Designing a nanobody against a bacterial OmpR/PhoB-type domain

The target is a bacterial OmpR/PhoB-type domain-containing protein, or possibly one domain of it: MPVSPKEILLLELLLRHRGDVLSRTFIADKVWDMTFDCDSNLVDVNIRRLRQKIDDPFPRKLIHTIRGRGYVIE

The starting nanobody, numbered sequentially rather than by an antibody scheme: QVQLQESGGGLVQAGGSLRLSCAASGSISFIIKAGWYRQAPGKEREFVATIDIGGSTDYADSVKGRFTISRDNAKNTVYLQMNSLKPEDTAVYYCAVAAVVTDGTLYIATYWGQGTQVTVSS

The predicted pose of the binder on its target:
Amino acid sequence: MPVSPKEILLLELLLRHRGDVLSRTFIADKVWDMTFDCDSNLVDVNIRRLRQKIDDPFPRKLIHTIRGRGYVIE
Amino acid sequence: QVQLQESGGGLVQAGGSLRLSCAASGSISFIIKAGWYRQAPGKEREFVATIDIGGSTDYADSVKGRFTISRDNAKNTVYLQMNSLKPEDTAVYYCAVAAVVTDGTLYIATYWGQGTQVTVSS
Repeated sequence: MPVSPKEILLLELLLRHRGDVLSRTFIADKVWDMTFDCDSNLVDVNIRRLRQKIDDPFPRKLIHTIRGRGYVIE
Repeated sequence: QVQLQESGGGLVQAGGSLRLSCAASGSISFIIKAGWYRQAPGKEREFVATIDIGGSTDYADSVKGRFTISRDNAKNTVYLQMNSLKPEDTAVYYCAVAAVVTDGTLYIATYWGQGTQVTVSS
């Protein structure tokens, strides 16, 4: 199944910031141009969709959730 | 359409070496993550090695120091160099690739190879 353009932008953002835990607010700002507090569901849904394509088929995950902080590609 | 072509398998004596190749062809823009997995008869498929777009690698404990995964981005090809092979390494080896693909638009998809047999005799 094709991914949305936002999933591509999300992946690119995480790769550009490898090693850095990105908050949901930071991700929403950079991918969806949201400059205020947003509903975290948008970011979480798109992370889940991206994981379904690139992480769930593999036993070792690329995208990690850091509880209470956000998401990172190491 | 994307296809994975695995090659390099075969029969080898214990202590020998093989190099597996997984060439991704078709509408691939670039590979995000690739890995090698293996399945011996009557066993679950198990992780062998992975390499991501940044070049970071990870290996199953059973192959560390003996196997090396690498990639050639220009050829969209992933390699597994297998040294010091043991009879326990006998399995069908599968390549898996998550890639950005174009078919009028860019999208992300995951592909699996058909598998290549590696047999290590005593």

Every structure and outcome here is a computer's prediction, not something measured at the bench.

1. Problem: I'm worried that L106->I, in the binder's CDR3, might wreck binding. Should I be? Solution: No, it is predicted to leave binding about where it was. Isoleucine is as large and greasy as leucine, only branched closer to the backbone. Neither design settles convincingly onto the target, so there are no reliable contacts to compare. The starting design remains the reference, the best design so far.

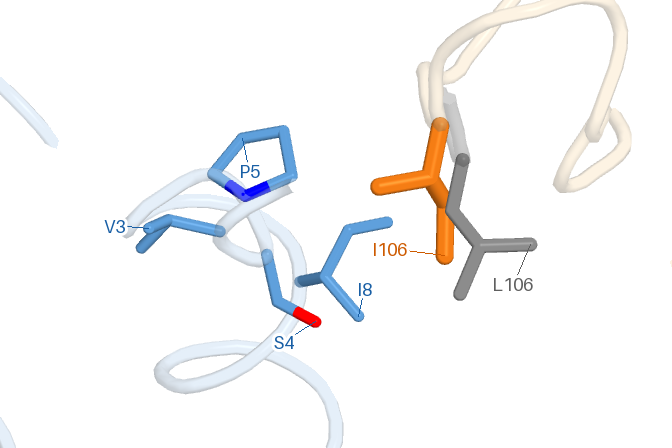
The binder's L106->I near target V3, S4, P5 and I8, with the old side chain in gray, the new one in orange and target residues in blue. Each close-up shows one of several predicted models, with close polar atoms joined by dashes; the discussion ignores those that don't recur across predictions.

2. Problem: Is the G35->R variant, changed in CDR1, a weaker or stronger partner for the target? Solution: Weaker, the prediction says. A long, charged side chain appears where there was none, and it may be hard to accommodate. That is only a guess, since the binder's placement is uncertain both before and after. The reference keeps G35.

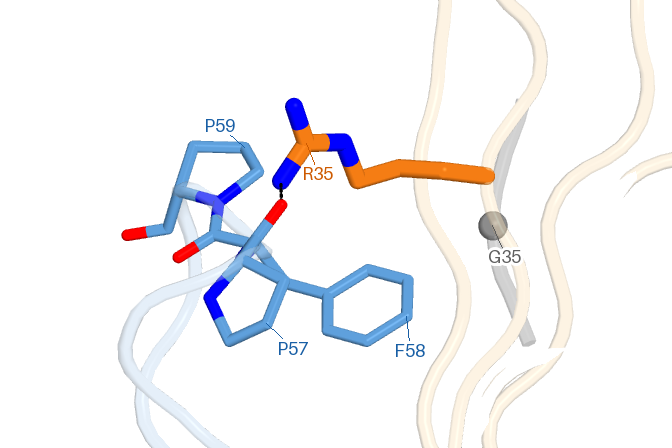
The binder's G35->R with target P57, F58 and P59.

3. Problem: Could you tell me whether the CDR1 variant K33->Q binds more tightly or more loosely than the reference? Solution: Far more tightly, as modelled, and the binder now takes up a well-defined position. Q33 hydrogen-bonds to the target's D55 and to the backbone of its I54 and R60, while resting against its F58. Lysine can only donate hydrogen bonds, whereas glutamine's neutral amide both donates and accepts, which probably suits this partly polar site. This variant becomes the reference.

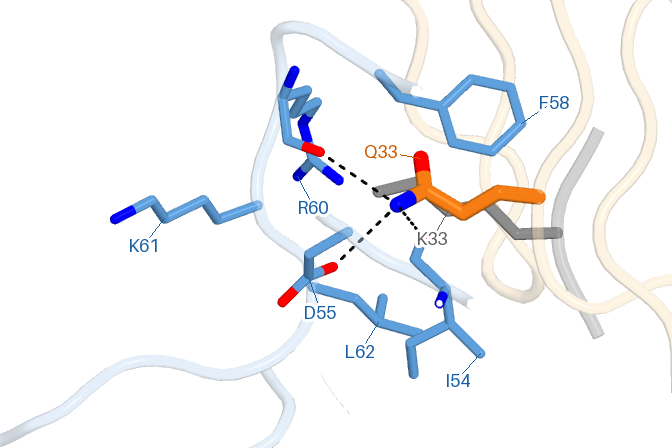
The binder's K33->Q with target I54, D55, F58, R60, K61 and L62.

4. Problem: Should I worry that I32->R, next door in CDR1, might wreck binding? Solution: Yes, binding is predicted to become much worse. In the reference, the binder's I32 nestles against L11 and I54, both hydrophobic residues on the target's helices. With arginine, the binder loses its clear placement. The likely cause is a charged group pushed into a greasy patch that cannot make up for the water it must shed. I32 stays.

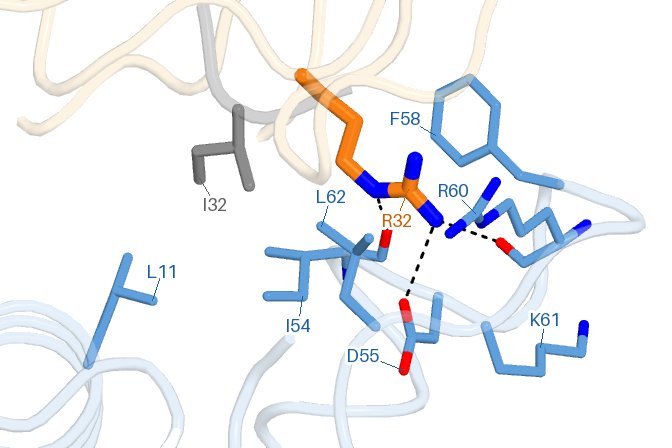
The binder's I32->R with target L11, I54, D55, F58, R60, K61 and L62.

5. Problem: Does I108->N in CDR3 make a weaker or stronger partner? Solution: Much weaker, by prediction. The binder's I108 lies against the target's E7, I8, L11 and K53, and with asparagine no dependable binding arrangement emerges. Although E7 and K53 have charged tips, their carbon stems can join I8 and L11 in a nonpolar surface. A small polar amide presumably covers that surface poorly. The reference keeps I108.

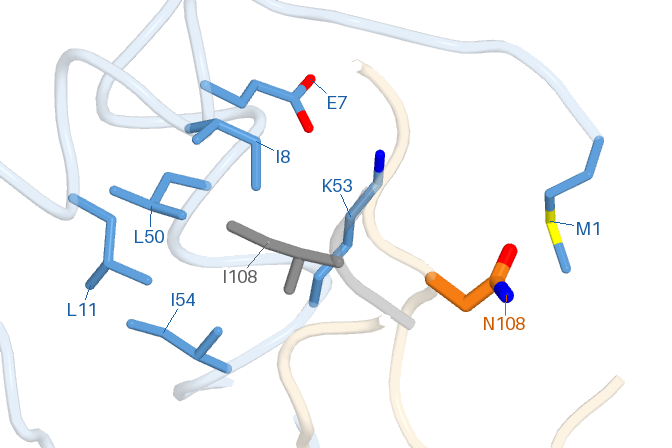
The binder's I108->N, laid onto the earlier design's pose, with target M1, E7, I8, L11, L50, K53 and I54.

6. Problem: Would you tell me whether D52->Y in CDR2 tightens or loosens the binder's hold? Solution: It loosens it greatly in the prediction. The binder's D52 forms a salt bridge with the target's R60 and sits against its L62. Tyrosine removes the negative charge and adds a bulky ring, and the complex is no longer placed with confidence. Lost charge pairing, crowding or both could be responsible. D52 is retained.

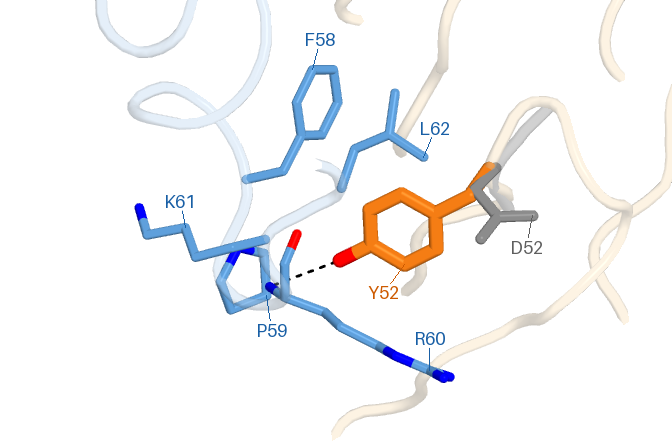
The binder's D52->Y with target F58, P59, R60, K61 and L62.

7. Problem: I'm worried that L106->R in CDR3 might ruin binding. Should I be? Solution: No, predicted binding hardly moves. The binder's L106 leans on the target's I8. Arginine keeps that contact and adds a salt bridge to the target's E12. Such pairs often earn little when exposed to water, which may be why this one brings no clear gain. The reference is unchanged.

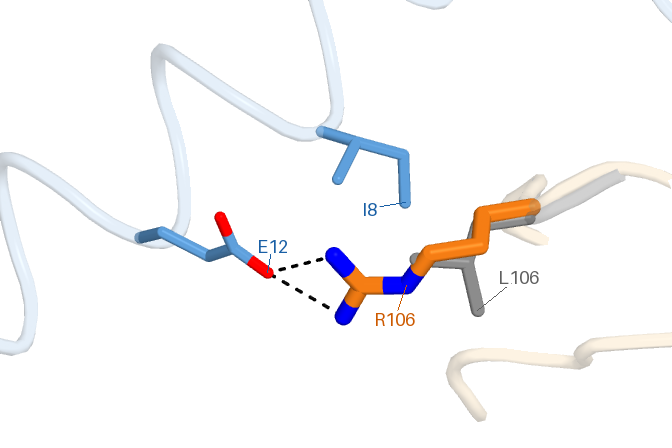
The binder's L106->R with target I8 and E12.

8. Problem: Is the CDR2 variant S56->G a weaker or stronger partner? Solution: Neither, as far as the prediction can tell. The binder's S56 only grazes the target's R60, and glycine does the same. The serine hydroxyl seems to contribute little, so removing it has no evident cost or benefit. S56 stays in the reference.

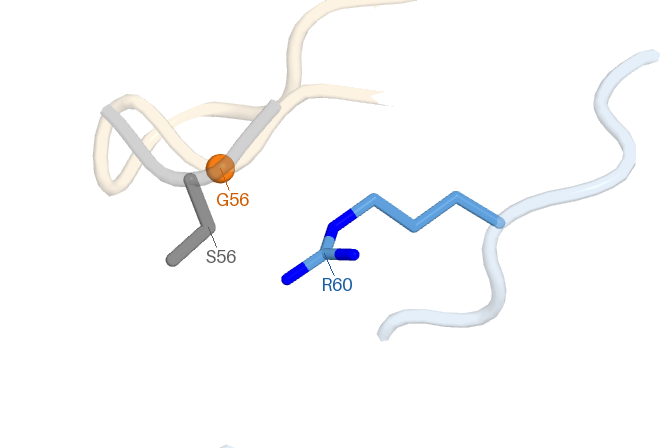
The binder's S56->G with target R60.

9. Problem: Could you say whether L106->I, now made alongside Q33, binds more tightly or more loosely than the reference? Solution: Neither; it is expected to bind about as well. This time the contacts can be compared, and both leucine and isoleucine rest on the target's I8. Moving the side chain's branch point apparently matters little to this contact. The reference keeps leucine.

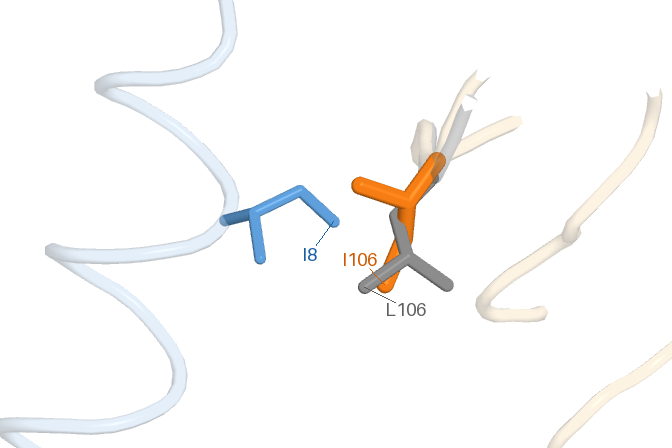
The binder's L106->I with target I8.

10. Problem: Might L106->Y wreck binding? Solution: No, the modelled binding is about the same. Tyrosine meets the target's I8 just as leucine does. Branched, charged and aromatic side chains all manage this contact, which suggests that binder position 106 has room to spare and needs only some hydrocarbon to lay against the target. L106 remains.

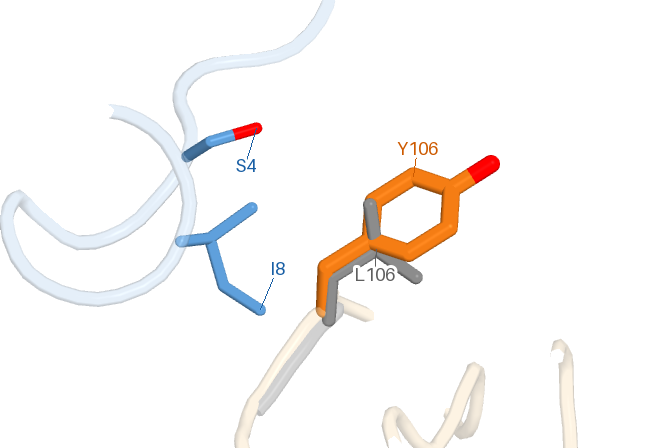
The binder's L106->Y with target S4 and I8.

11. Problem: Is the F30->Y variant, changed in CDR1, a weaker or stronger partner? Solution: Apparently neither, in the prediction. The binder's F30 has no lasting contact with the target, while tyrosine's added hydroxyl reaches the target's E12 and hydrogen-bonds to it. That bond may simply replace ones both groups already make with water. As with the arginine at binder position 106, reaching E12 gives no clear advantage, and F30 stays.

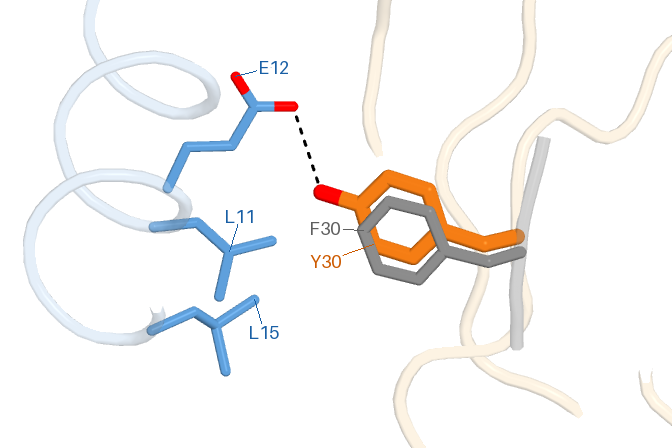
The binder's F30->Y with target L11, E12 and L15.

12. Problem: Would you tell me whether T105->I in CDR3 binds more tightly or more loosely? Solution: Neither; predicted binding is about level with the reference. The binder's T105 just brushes the target's V3, and isoleucine makes fuller contact with it. The hydrophobic pairing is sensible, but V3 lies in a loop near the start of the target chain and may be too mobile to offer much grip. The replacement is not kept.

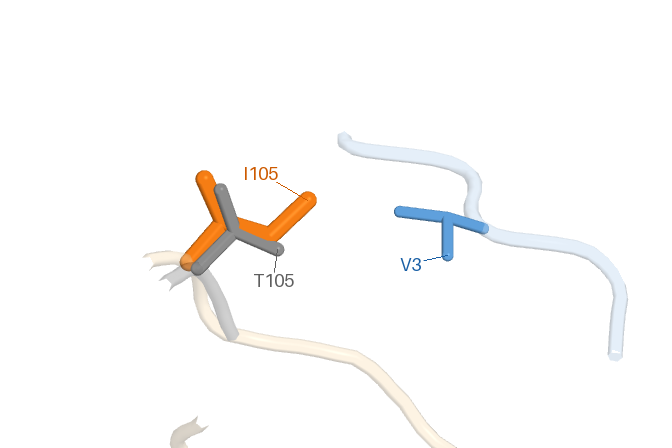
The binder's T105->I with target V3.

13. Problem: I'm worried that T110->F in CDR3 might damage binding. Should I be? Solution: No, it is predicted to enhance it. The binder's T110 hydrogen-bonds to the backbone of the target's K53 and touches its P57. Phenylalanine gives up that bond but spreads across the target's K53, P57 and F58. Proline and aromatic rings are good partners for a flat, nonpolar side chain, and the broader contact seems to outweigh the lost bond. This variant, carrying Q33 and F110, becomes the reference.

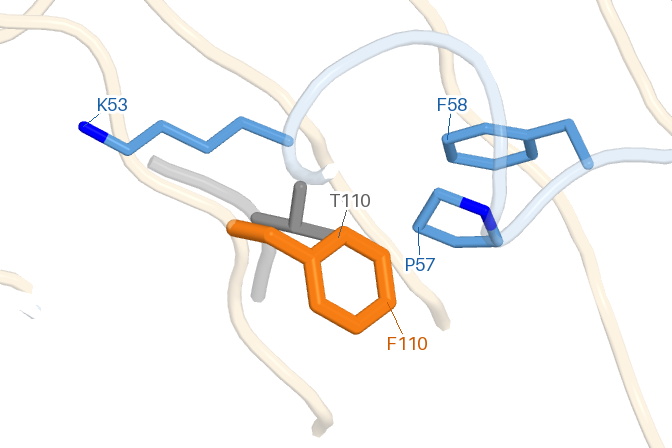
The binder's T110->F with target K53, P57 and F58.

14. Problem: Does Q33->M in CDR1 make a weaker or stronger partner? Solution: Weaker, according to the prediction. Methionine fits against the target's I54, F58, R60 and L62, and the binder's T50 gains a contact with R60. But Q33 already touches F58 and L62 in the reference, and its hydrogen bonds to D55 and the target backbone are lost. With both lysine and methionine faring worse, the site seems to want the amide itself, beyond a side chain of similar length. Q33 stays.

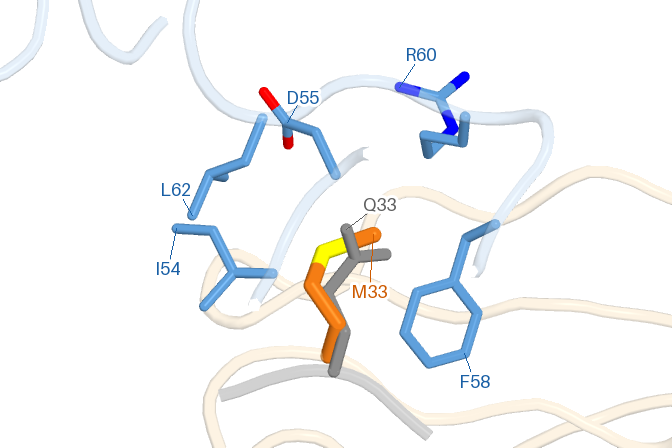
The binder's Q33->M with target I54, D55, F58, R60 and L62.

15. Problem: Could you tell me whether the CDR2 variant G54->F binds more tightly or more loosely than the reference? Solution: More tightly, as computed. The binder's G54 has no side chain and makes no consistent contact. Phenylalanine reaches the target's L15, R18, L62 and I73. These offer a largely hydrophobic surface, counting the arginine's stem, and covering it probably explains the gain. F54 joins Q33 and F110 in the new reference.

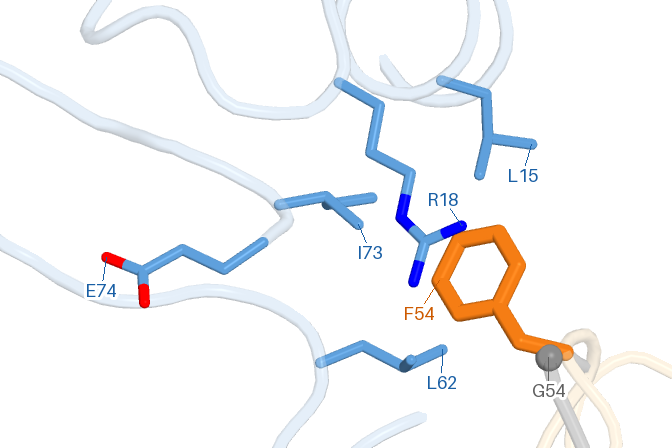
The binder's G54->F with target L15, R18, L62, I73 and E74.

16. Problem: Should I worry that Y107->M in CDR3 might wreck binding? Solution: No, it leaves predicted binding essentially alone. The binder's Y107 only skims the target's S4 and I8, and methionine keeps just the faint touch on I8. Neither side chain appears to bear much of the load, and the reference keeps Y107.

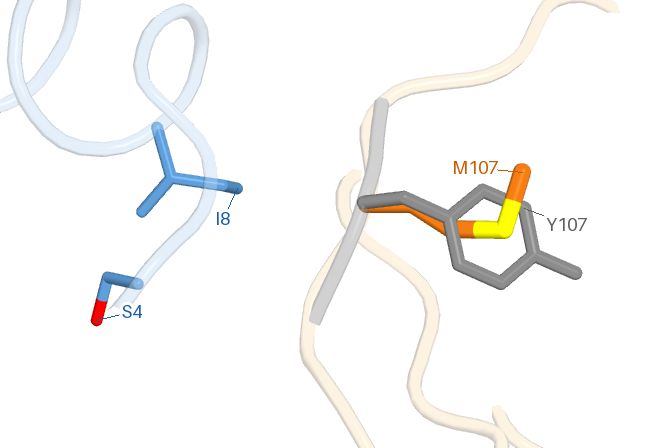
The binder's Y107->M with target S4 and I8.

The best design overall carries K33->Q/G54->F/T110->F. It is predicted to bind far better than the starting nanobody, with a confidently modelled interface.

Its sequence: QVQLQESGGGLVQAGGSLRLSCAASGSISFIIQAGWYRQAPGKEREFVATIDIFGSTDYADSVKGRFTISRDNAKNTVYLQMNSLKPEDTAVYYCAVAAVVTDGTLYIAFYWGQGTQVTVSS

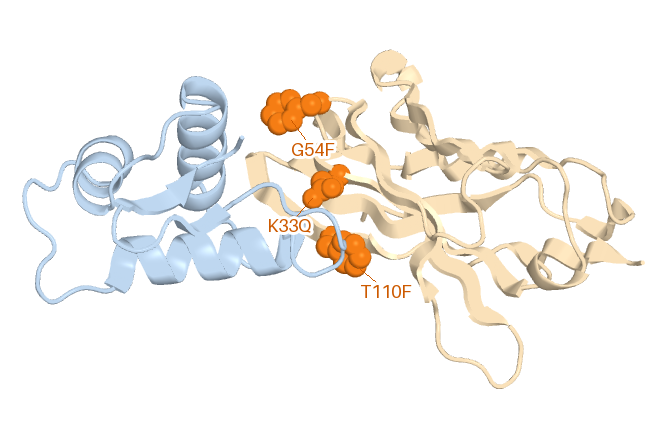
The whole final complex, with the target in pale blue, the binder in pale orange and the side chains that differ from the start as orange spheres.

So what does this target want? The predictions favor broad hydrophobic contact around a few well-matched polar groups. On the polar side, they favor glutamine at binder position 33, bonding to the target's D55 and nearby backbone, and aspartate at 52, paired with the target's R60. On the nonpolar side, they favor isoleucine at binder positions 32 and 108, covering the target's helical surface around I8, L11 and I54. They also favor phenylalanine at binder position 110, against the target's P57 and F58, and at 54, over the target's L15, R18, L62 and I73.

Other binder residues support the final interface, though no variant tests them. Y37 hydrogen-bonds to the backbone of target P57, while F47 meets target P59 and T50 meets target R60. The binder's I53, A98 and V100 add nonpolar contact.

The predictions argue against charged or polar replacements like arginine at binder position 32 and asparagine at 108, against trading away Q33's amide or swapping D52 for a bulky neutral ring, and, with no structural explanation, against arginine at 35. Binder positions 30, 56, 105, 106 and 107 tolerate the replacements tried without rewarding them, even when a new salt bridge or hydrogen bond forms.